# Fitting an antibody Fv to a YhcH/YjgK/YiaL family protein

A loop methionine stood out in this site, a greasy side chain in a surface rich in charged residues. It belonged to the target, a YhcH/YjgK/YiaL family protein from Succinivibrionaceae. All complexes described here were modelled, and all binding outcomes were predicted from those models rather than measured.

Target: MFASNIALAKKYDYLAEKFTKAYDWLANNDVTKMEDGRYDICDGVFALVQRYTTMPFEKARFEAHNDYFDIQYIAEGEESFGVALRSDCEVEEEKLENDCIFFKAPKFYTPVNLKKGDFVVVPPEEVHQPRAAYQGKEMPVVKVVVKVAVK

Starting Fv: VH: QVQLQQSGAEVKKPGESLKISCKGSGYNPDHVYIGWVRQMPGKGLEWMGIIYIEDSDTRYSPSFQGQVTISADKSISTAYMQWSSLKASDTAMYYCARAIIDYYSGYGGDEYHYFSIWGQGTMVTVSS VL: DIQMTQSPSTLSASVGDRVTITCRASQSIEYLLAWYQQKPGKAPKLLIYQVNTLQSGVPSRFSGSESGTEFTLTISSLQPDDFATYYCQQYYSPNTTFGQGTKLEIK

Predicted structure:
Amino acid sequence: MFASNIALAKKYDYLAEKFTKAYDWLANNDVTKMEDGRYDICDGVFALVQRYTTMPFEKARFEAHNDYFDIQYIAEGEESFGVALRSDCEVEEEKLENDCIFFKAPKFYTPVNLKKGDFVVVPPEEVHQPRAAYQGKEMPVVKVVVKVAVK
Amino acid sequence: QVQLQQSGAEVKKPGESLKISCKGSGYNPDHVYIGWVRQMPGKGLEWMGIIYIEDSDTRYSPSFQGQVTISADKSISTAYMQWSSLKASDTAMYYCARAIIDYYSGYGGDEYHYFSIWGQGTMVTVSS
Amino acid sequence: DIQMTQSPSTLSASVGDRVTITCRASQSIEYLLAWYQQKPGKAPKLLIYQVNTLQSGVPSRFSGSESGTEFTLTISSLQPDDFATYYCQQYYSPNTTFGQGTKLEIK
């Protein structure tokens, strides 16, 4: 799941149906047989099927989003996924037209190691570092990023 | 399986109009982008523009803005390129290609794309 | 515009050779680079995207790497089917651009 502060515990409870539809879509589709691209799930919820090779830790950037939660699901391969509280991080670059903010690598972060079937949920209040090689082993990954609109 | 079928070769005179087509089939994702690439005889590849099939939202290379019209008919999964008045310098091979959006640099933007599947090309020859 | 400069313009090699083709960007493009193969009279074919990710169906003898703004396509053991023209593409900017091409010929 994700780690957060108790003050945020109920902030997003109104999104429960959107998350249920997102999880159902992930459970009912074999994305390893699907092309890369965008797939609509429902209003404000869509999947991005992606294929890439993981990269060295120092090349993988830390980022956050203002308008969406990320559900990042590994369908094939392995990845190390860093997480930190956004309020503890320093902004490096803003691409607000793309709902993306990049951050300098934080001093403190939590690595979440993901394998086939694993997922992580990232709210707007958290910074994440996707695509990093697990144990320094660069490898092909099939990933789904399900975007769940906050509004 | 994605496939792109382009219309046949064209031989035209300067000043004539032309519309060529690119028909797609086998699309998996709900969102399809088609790019156009020119290759002049003996030369390299030049990106011309990209179109989102669903709503015909189109973006042109600065080098081709105002010189061609890119359009689409989503009901038959077809993209088009059109000239109102051909020039001899328009003699080239024209490819359509399925554009794949790279979401790493910021999701939701169609600006960061590479070309996964290409049509066979349409040779356009413009001579007096 | 981001200029992509390929070298060499023409390369002669024999079956079984290890060959490298270089593409240099005029500025940082991060890892938003693709490689294409084009045989005479045929459409280009995607080989590699994101510097080093092989497209489905591309043989593992093809690989990609980077150092700063220089990007390299490597064929570890050249096969007869590999004689073609190769193009790089940056897609870091909205105005995507291709390199001028490298023709790989049989020696």

Binder residues are marked heavy or light and numbered sequentially along each chain, not by an antibody scheme. Unmarked residues belong to the target. Each trial was compared with the template, the best design up to that point.

## Trial 1: heavy Pro29→Phe/His31→Gln/Tyr104→Asp

In CDR-H1, heavy Pro29 rested against Glu35, Gly37 and Tyr39, and heavy His31 hydrogen-bonded to Arg38 and Asp40. In CDR-H3, heavy Tyr104 grazed Arg61, Glu63 and Phe102. Compared with the template, the variant showed a large loss of predicted affinity. It could not be placed reliably on the target, and no single substitution could be blamed.

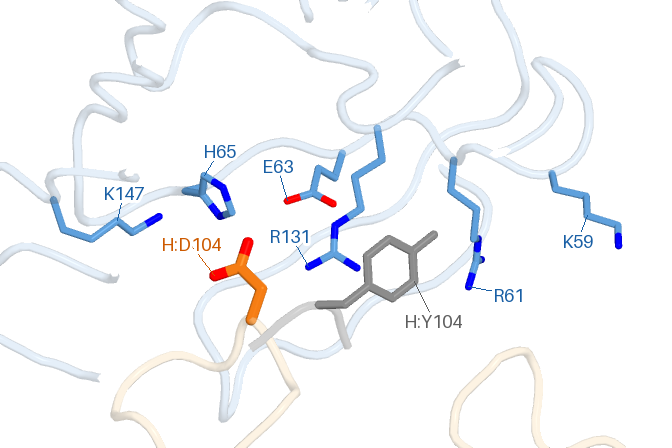
Heavy Tyr104→Asp laid onto the earlier pose near Arg61, Glu63 and Arg131, with the old side chain gray, the new one orange and target residues blue. These views use one predicted model apiece and draw its polar contacts as dashes; only those that persist from model to model count as bonds in the text.

## Trial 2: heavy Gly106→His

Heavy Gly106, in CDR-H3, brushed Asn98 and Cys100. With histidine there, the modelled complex was less stable. The ring reached Phe102, but heavy Pro29 lost Glu35, suggesting that the added bulk shifted the binder.

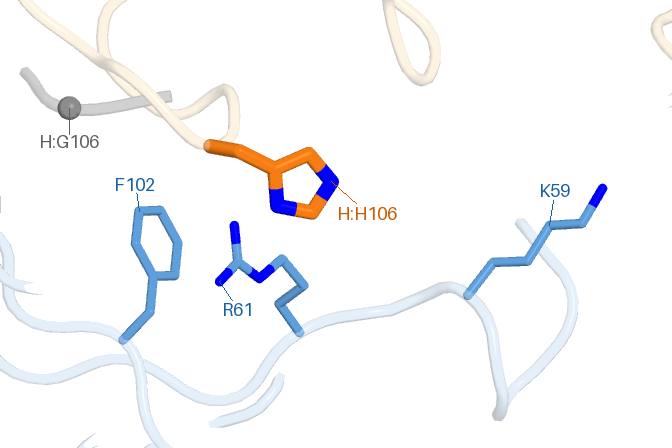
Heavy Gly106→His with Lys59, Arg61 and Phe102, the old binder laid onto the new pose.

## Trial 3: heavy Gly106→Gln and light Asn52→Ser

This trial changed the same glycine along with light Asn52, a CDR-L2 residue lightly touching Thr53 and Glu138. Predicted binding was greatly diminished. No dependable pose emerged, leaving the cause unresolved.

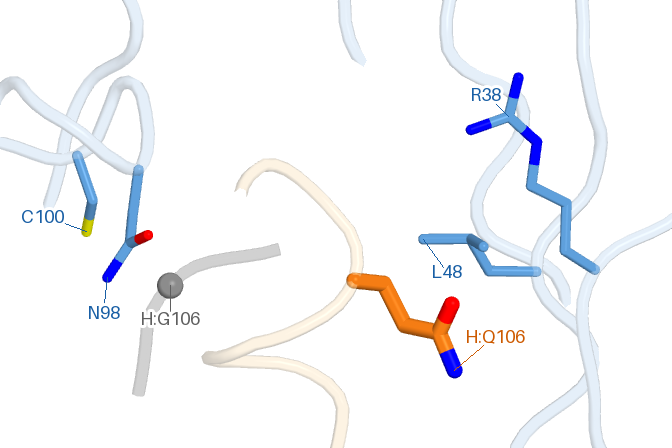
Heavy Gly106→Gln laid onto the earlier pose, with Arg38, Leu48, Asn98 and Cys100.

## Trial 4: heavy His113→Phe and light Thr53→Ser

Heavy His113, in CDR-H3, had no lasting target contact. Light Thr53, in CDR-L2, leaned on Tyr52 and hydrogen-bonded to the backbone and side chain of the target's Thr53. The pair scored better in prediction and became the template. Serine kept both hydrogen bonds but lost the Tyr52 contact, while phenylalanine stayed off the target, so the contacts did not explain the gain.

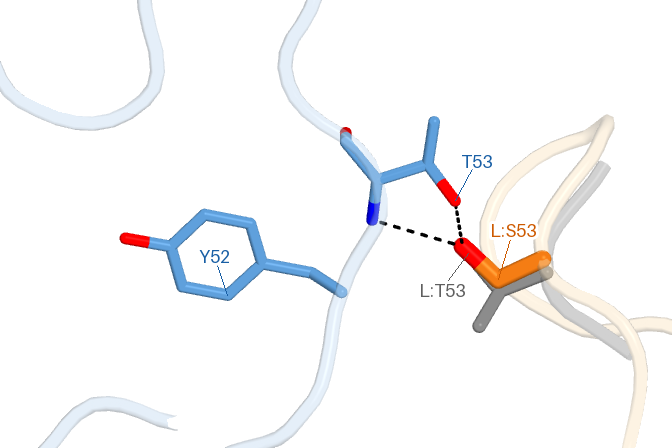
Light Thr53→Ser beside the target's Tyr52 and Thr53.

## Trial 5: heavy Gly108→Val

Heavy Gly108, in CDR-H3, skimmed Glu97 and Asn98. According to the model, valine probably impaired recognition. It met Phe46, Tyr68, Asn98 and Lys147, but heavy Tyr107 lost Phe46 and heavy Ser105 lost its bond to Asn98. The branched side chain may have forced the loop into a less favorable shape.

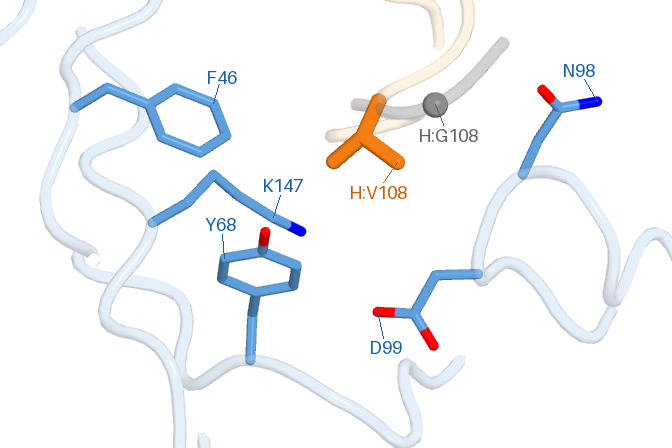
Heavy Gly108→Val among Phe46, Tyr68, Asn98 and Lys147.

## Trial 6: heavy Pro29→Gly/Gly106→Asn and light Glu30→Thr

Heavy Pro29 lay against Glu35 and Tyr39, heavy Gly106 grazed His65, Asn98 and Cys100, and light Glu30, in CDR-L1, just reached Arg61. Predicted affinity fell far below the template's. Asparagine bonded to Gln50, Glu63 and Lys147, and threonine still grazed Arg61. However, heavy Gly29 made no stable contact, and heavy Asp30 lost its backbone pairing with Arg38. The new bonds may have come at the cost of displacing CDR-H1.

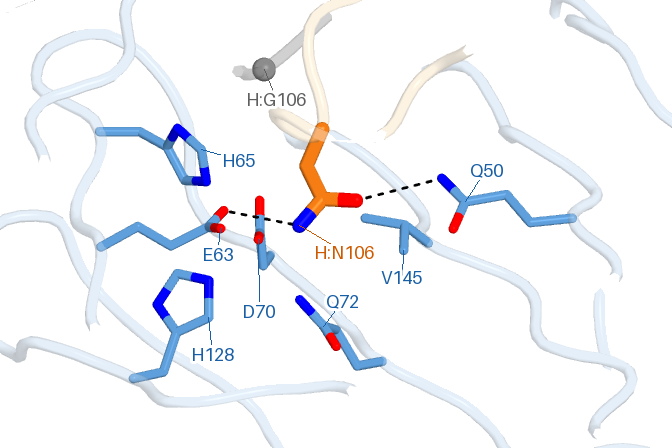
Heavy Gly106→Asn with Gln50, Glu63, His65 and Val145.

## Trial 7: heavy Asn28→Ile/Tyr107→Asn/Tyr112→Phe

Heavy Asn28, in CDR-H1, touched Glu35. In CDR-H3, heavy Tyr107 nestled against Phe46, Tyr68 and Lys147, and heavy Tyr112 hydrogen-bonded to Lys95. With these substitutions, the complex was predicted to be less stable. Isoleucine lost contact, asparagine met only Asn98, and phenylalanine lacked the hydroxyl for Lys95. Any of these losses could have contributed.

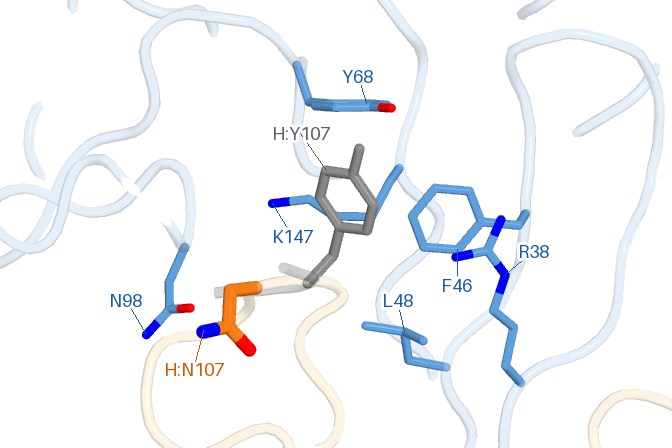
Heavy Tyr107→Asn with Phe46, Tyr68, Asn98 and Lys147.

## Trial 8: heavy Gly106→Ser

Here the glycine near His65, Asn98 and Cys100 received a small side chain. Modelled binding was diminished. Serine only brushed Asn98, while heavy Tyr104 and Ser105 lost hydrogen bonds to Arg61 and Asn98, respectively. Since both small and large replacements fared poorly, the loop probably needed glycine's backbone freedom.

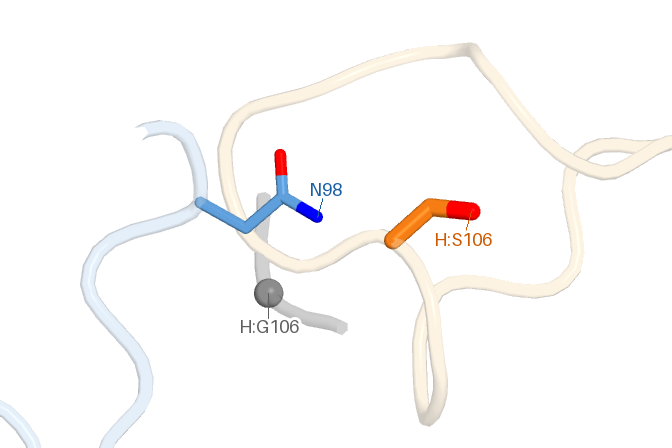
Heavy Gly106→Ser near Asn98, the old binder laid onto the new pose.

## Trial 9: heavy Tyr112→Asp

Heavy Tyr112 offered its hydroxyl to Lys95. The aspartate variant came out worse than the template in prediction. Although aspartate can pair with lysine, it made no lasting contact. Like the earlier phenylalanine, it probably could not put an oxygen where tyrosine did.

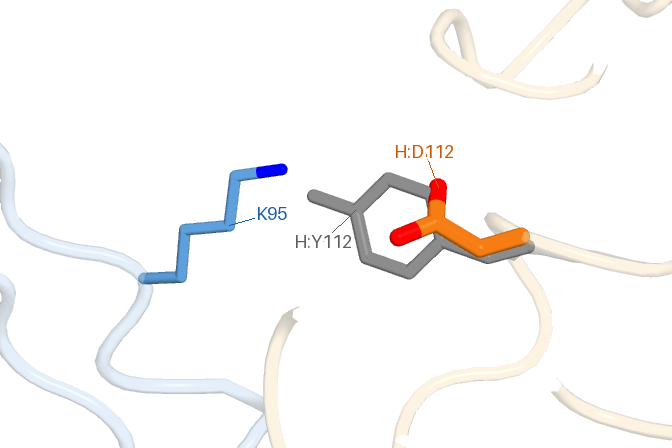
Heavy Tyr112→Asp near Lys95.

## Trial 10: light Gln50→Phe

Light Gln50, in CDR-L2, hydrogen-bonded to Arg131. By the model's account, phenylalanine probably enhanced recognition, and it joined the template. The ring settled against Met55 and Arg131, and heavy Tyr104 also reached Met55. Aromatic rings suit both methionine's thioether and arginine's flat guanidinium group, which plausibly outweighed the lost hydrogen bond.

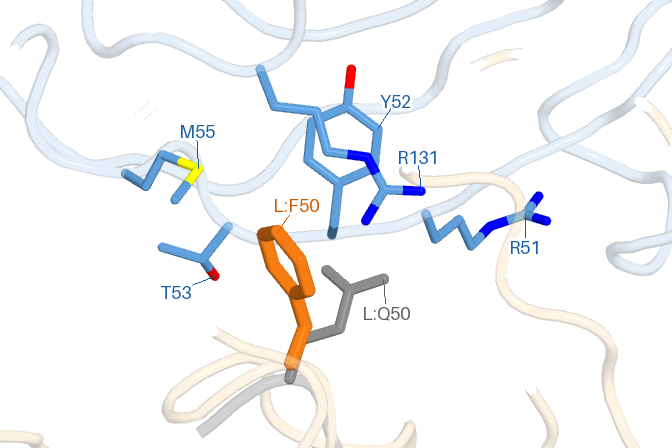
Light Gln50→Phe with Tyr52, Met55 and Arg131.

## Trial 11: heavy Asn28→Lys/Tyr107→Asn and light Phe50→Gln

Heavy Asn28 grazed Glu35 and Tyr39, heavy Tyr107 now rested on Asn98, and light Phe50 covered Met55 and Arg131. Relative to the template, the variant lost predicted affinity. Lysine found no partner, asparagine made only glancing contacts, and glutamine turned to Tyr52. The result fitted a preference for both rings without isolating either.

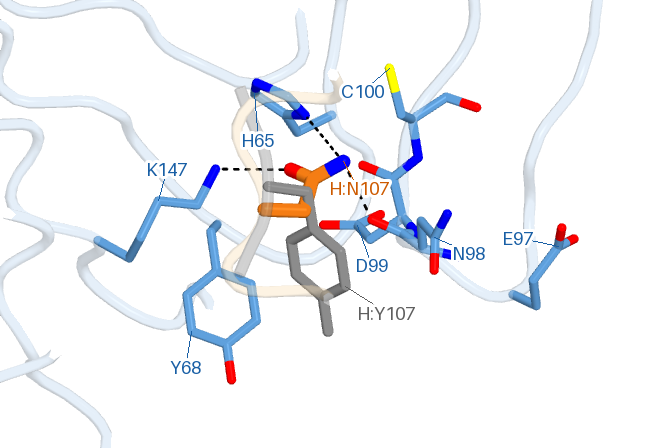
Heavy Tyr107→Asn with His65, Asn98, Asp99 and Lys147.

## Trial 12: heavy Tyr103→Gly/Tyr114→Phe

In CDR-H3, heavy Tyr103 lay across Gly37, Leu48 and Gln50, while heavy Tyr114 brushed Asp36. Once both were replaced, the computed complex was less stable. Neither new residue held a target contact. Uncovering the hydrophobic Leu48 seemed the likelier cost, though the substitutions were not separated.

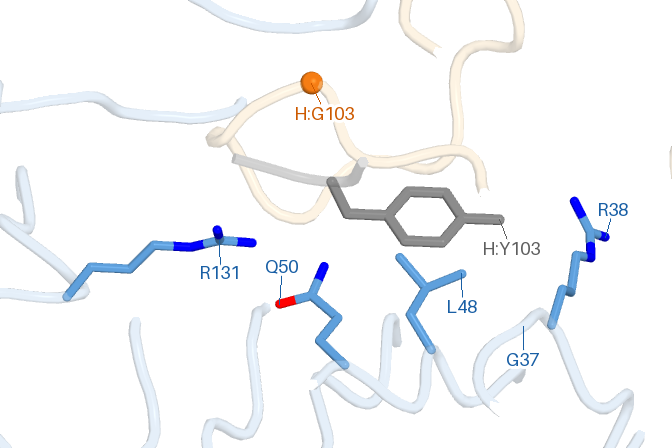
Heavy Tyr103→Gly with Gly37, Leu48 and Gln50.

## Trial 13: heavy Glu111→Trp/Ser116→Ala and light Val51→Thr

Heavy Glu111, in CDR-H3, hydrogen-bonded to Asn98 but sat near the like-charged Glu97. Heavy Ser116 (CDR-H3) and light Val51 (CDR-L2) had no persistent contacts. Predicted binding was enhanced, and all three substitutions entered the template. None of the new residues steadily touched the target. Instead, the backbone of heavy Gly106 bonded to Asn98, and that of heavy Gly109 to Glu97 and Asn98, while CDR-H1 lost some contacts. Relief of charge repulsion may have let CDR-H3 settle, but the credit could not be divided.

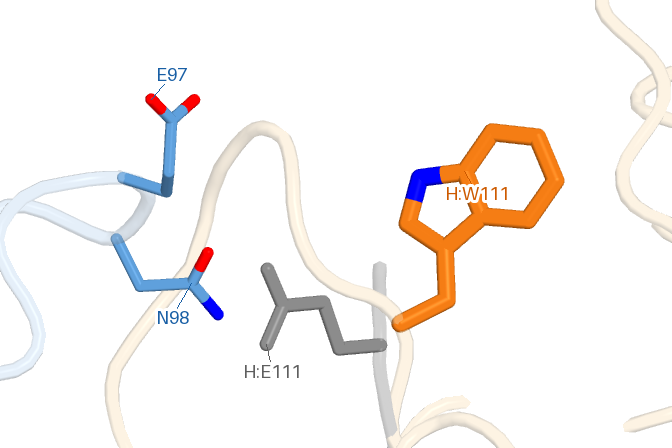
Heavy Glu111→Trp near Glu97 and Asn98.

## Trial 14: heavy Ser105→Asn

Heavy Ser105, in CDR-H3, hydrogen-bonded to Lys95. The asparagine variant was about equivalent in prediction, and the template kept serine. Asparagine leaned on Lys95 and bonded to Asn98 through its backbone, apparently an even exchange.

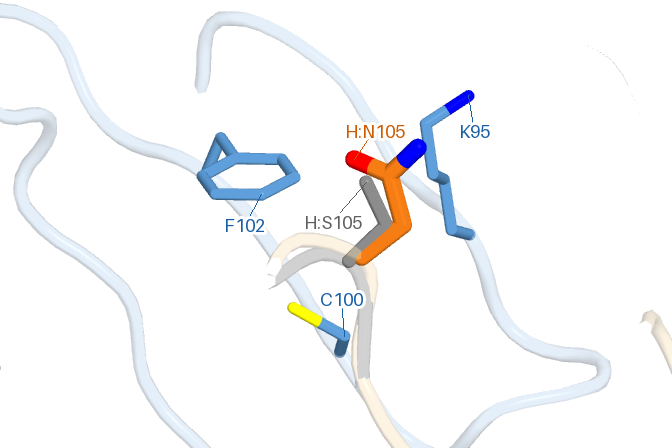
Heavy Ser105→Asn with Lys95, Cys100 and Phe102.

## Trial 15: heavy Ser105→Gly and light Glu30→Leu/Ser53→Asp

Heavy Ser105 bonded to Lys95, and light Glu30 formed a salt bridge with Arg61, albeit near Glu93. Light Ser53 touched Tyr52 and bonded to the backbone of the target's Thr53. The model indicated that recognition was probably severely impaired. Aspartate kept serine's contacts and added others, and leucine met Arg61 and Phe102. But the salt bridge vanished, glycine only grazed Lys95, and heavy His31 lost Arg38 and Asp40. These losses may have acted together.

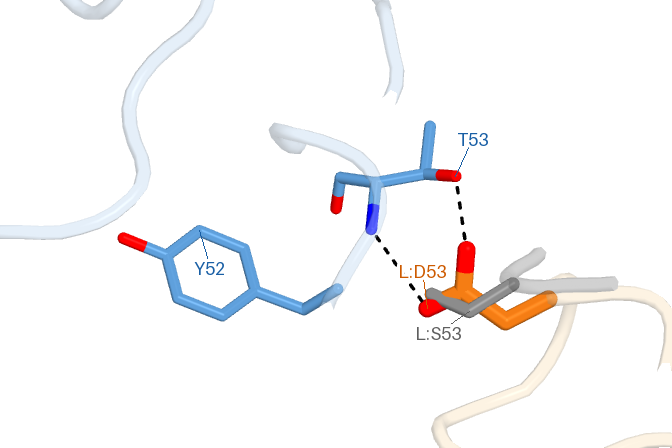
Light Ser53→Asp beside the target's Tyr52 and Thr53.

## The best design

The design from trial 13 was best overall, with a confidently modelled interface and far better predicted binding than the starting Fv. It carried heavy Glu111→Trp/His113→Phe/Ser116→Ala and light Gln50→Phe/Val51→Thr/Thr53→Ser.

Sequence: VH: QVQLQQSGAEVKKPGESLKISCKGSGYNPDHVYIGWVRQMPGKGLEWMGIIYIEDSDTRYSPSFQGQVTISADKSISTAYMQWSSLKASDTAMYYCARAIIDYYSGYGGDWYFYFAIWGQGTMVTVSS VL: DIQMTQSPSTLSASVGDRVTITCRASQSIEYLLAWYQQKPGKAPKLLIYFTNSLQSGVPSRFSGSESGTEFTLTISSLQPDDFATYYCQQYYSPNTTFGQGTKLEIK

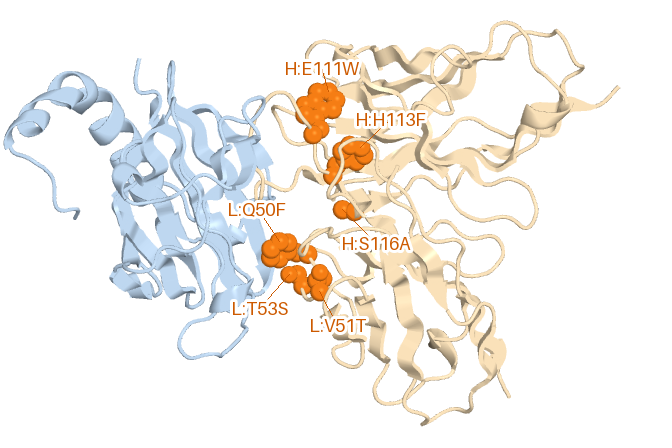
The whole final complex, with the target pale blue, the binder pale orange and side chains that differ from the start as orange spheres.

## What the predictions favored

The predictions favored aromatic rings at light 50 and heavy 104 against Met55 and Arg131, and at heavy 103 and 107 over the strand residues around Leu48. Among these, only light Phe50 was tested alone. Glycines at heavy 106 and 108 were preferred, probably because they helped CDR-H3 present its backbone to Glu97 and Asn98. Heavy 105 accepted serine or asparagine beside Lys95, and heavy 112 did best as tyrosine.

Polar contacts completed the modelled interface. Light Asn52 and Ser53 bonded to the backbone of the target's Thr54 and Thr53, and heavy His31 to Asp40. Salt bridges joined light Glu30 to Arg61, light Glu66 to Lys59, heavy Asp102 to Arg131 and heavy Arg98 to Glu35.

The predictions argued against adding side chains at heavy 106 or 108 and, less directly, against trimming the contacting rings, removing light Glu30 or keeping an acid at heavy 111 near Glu97.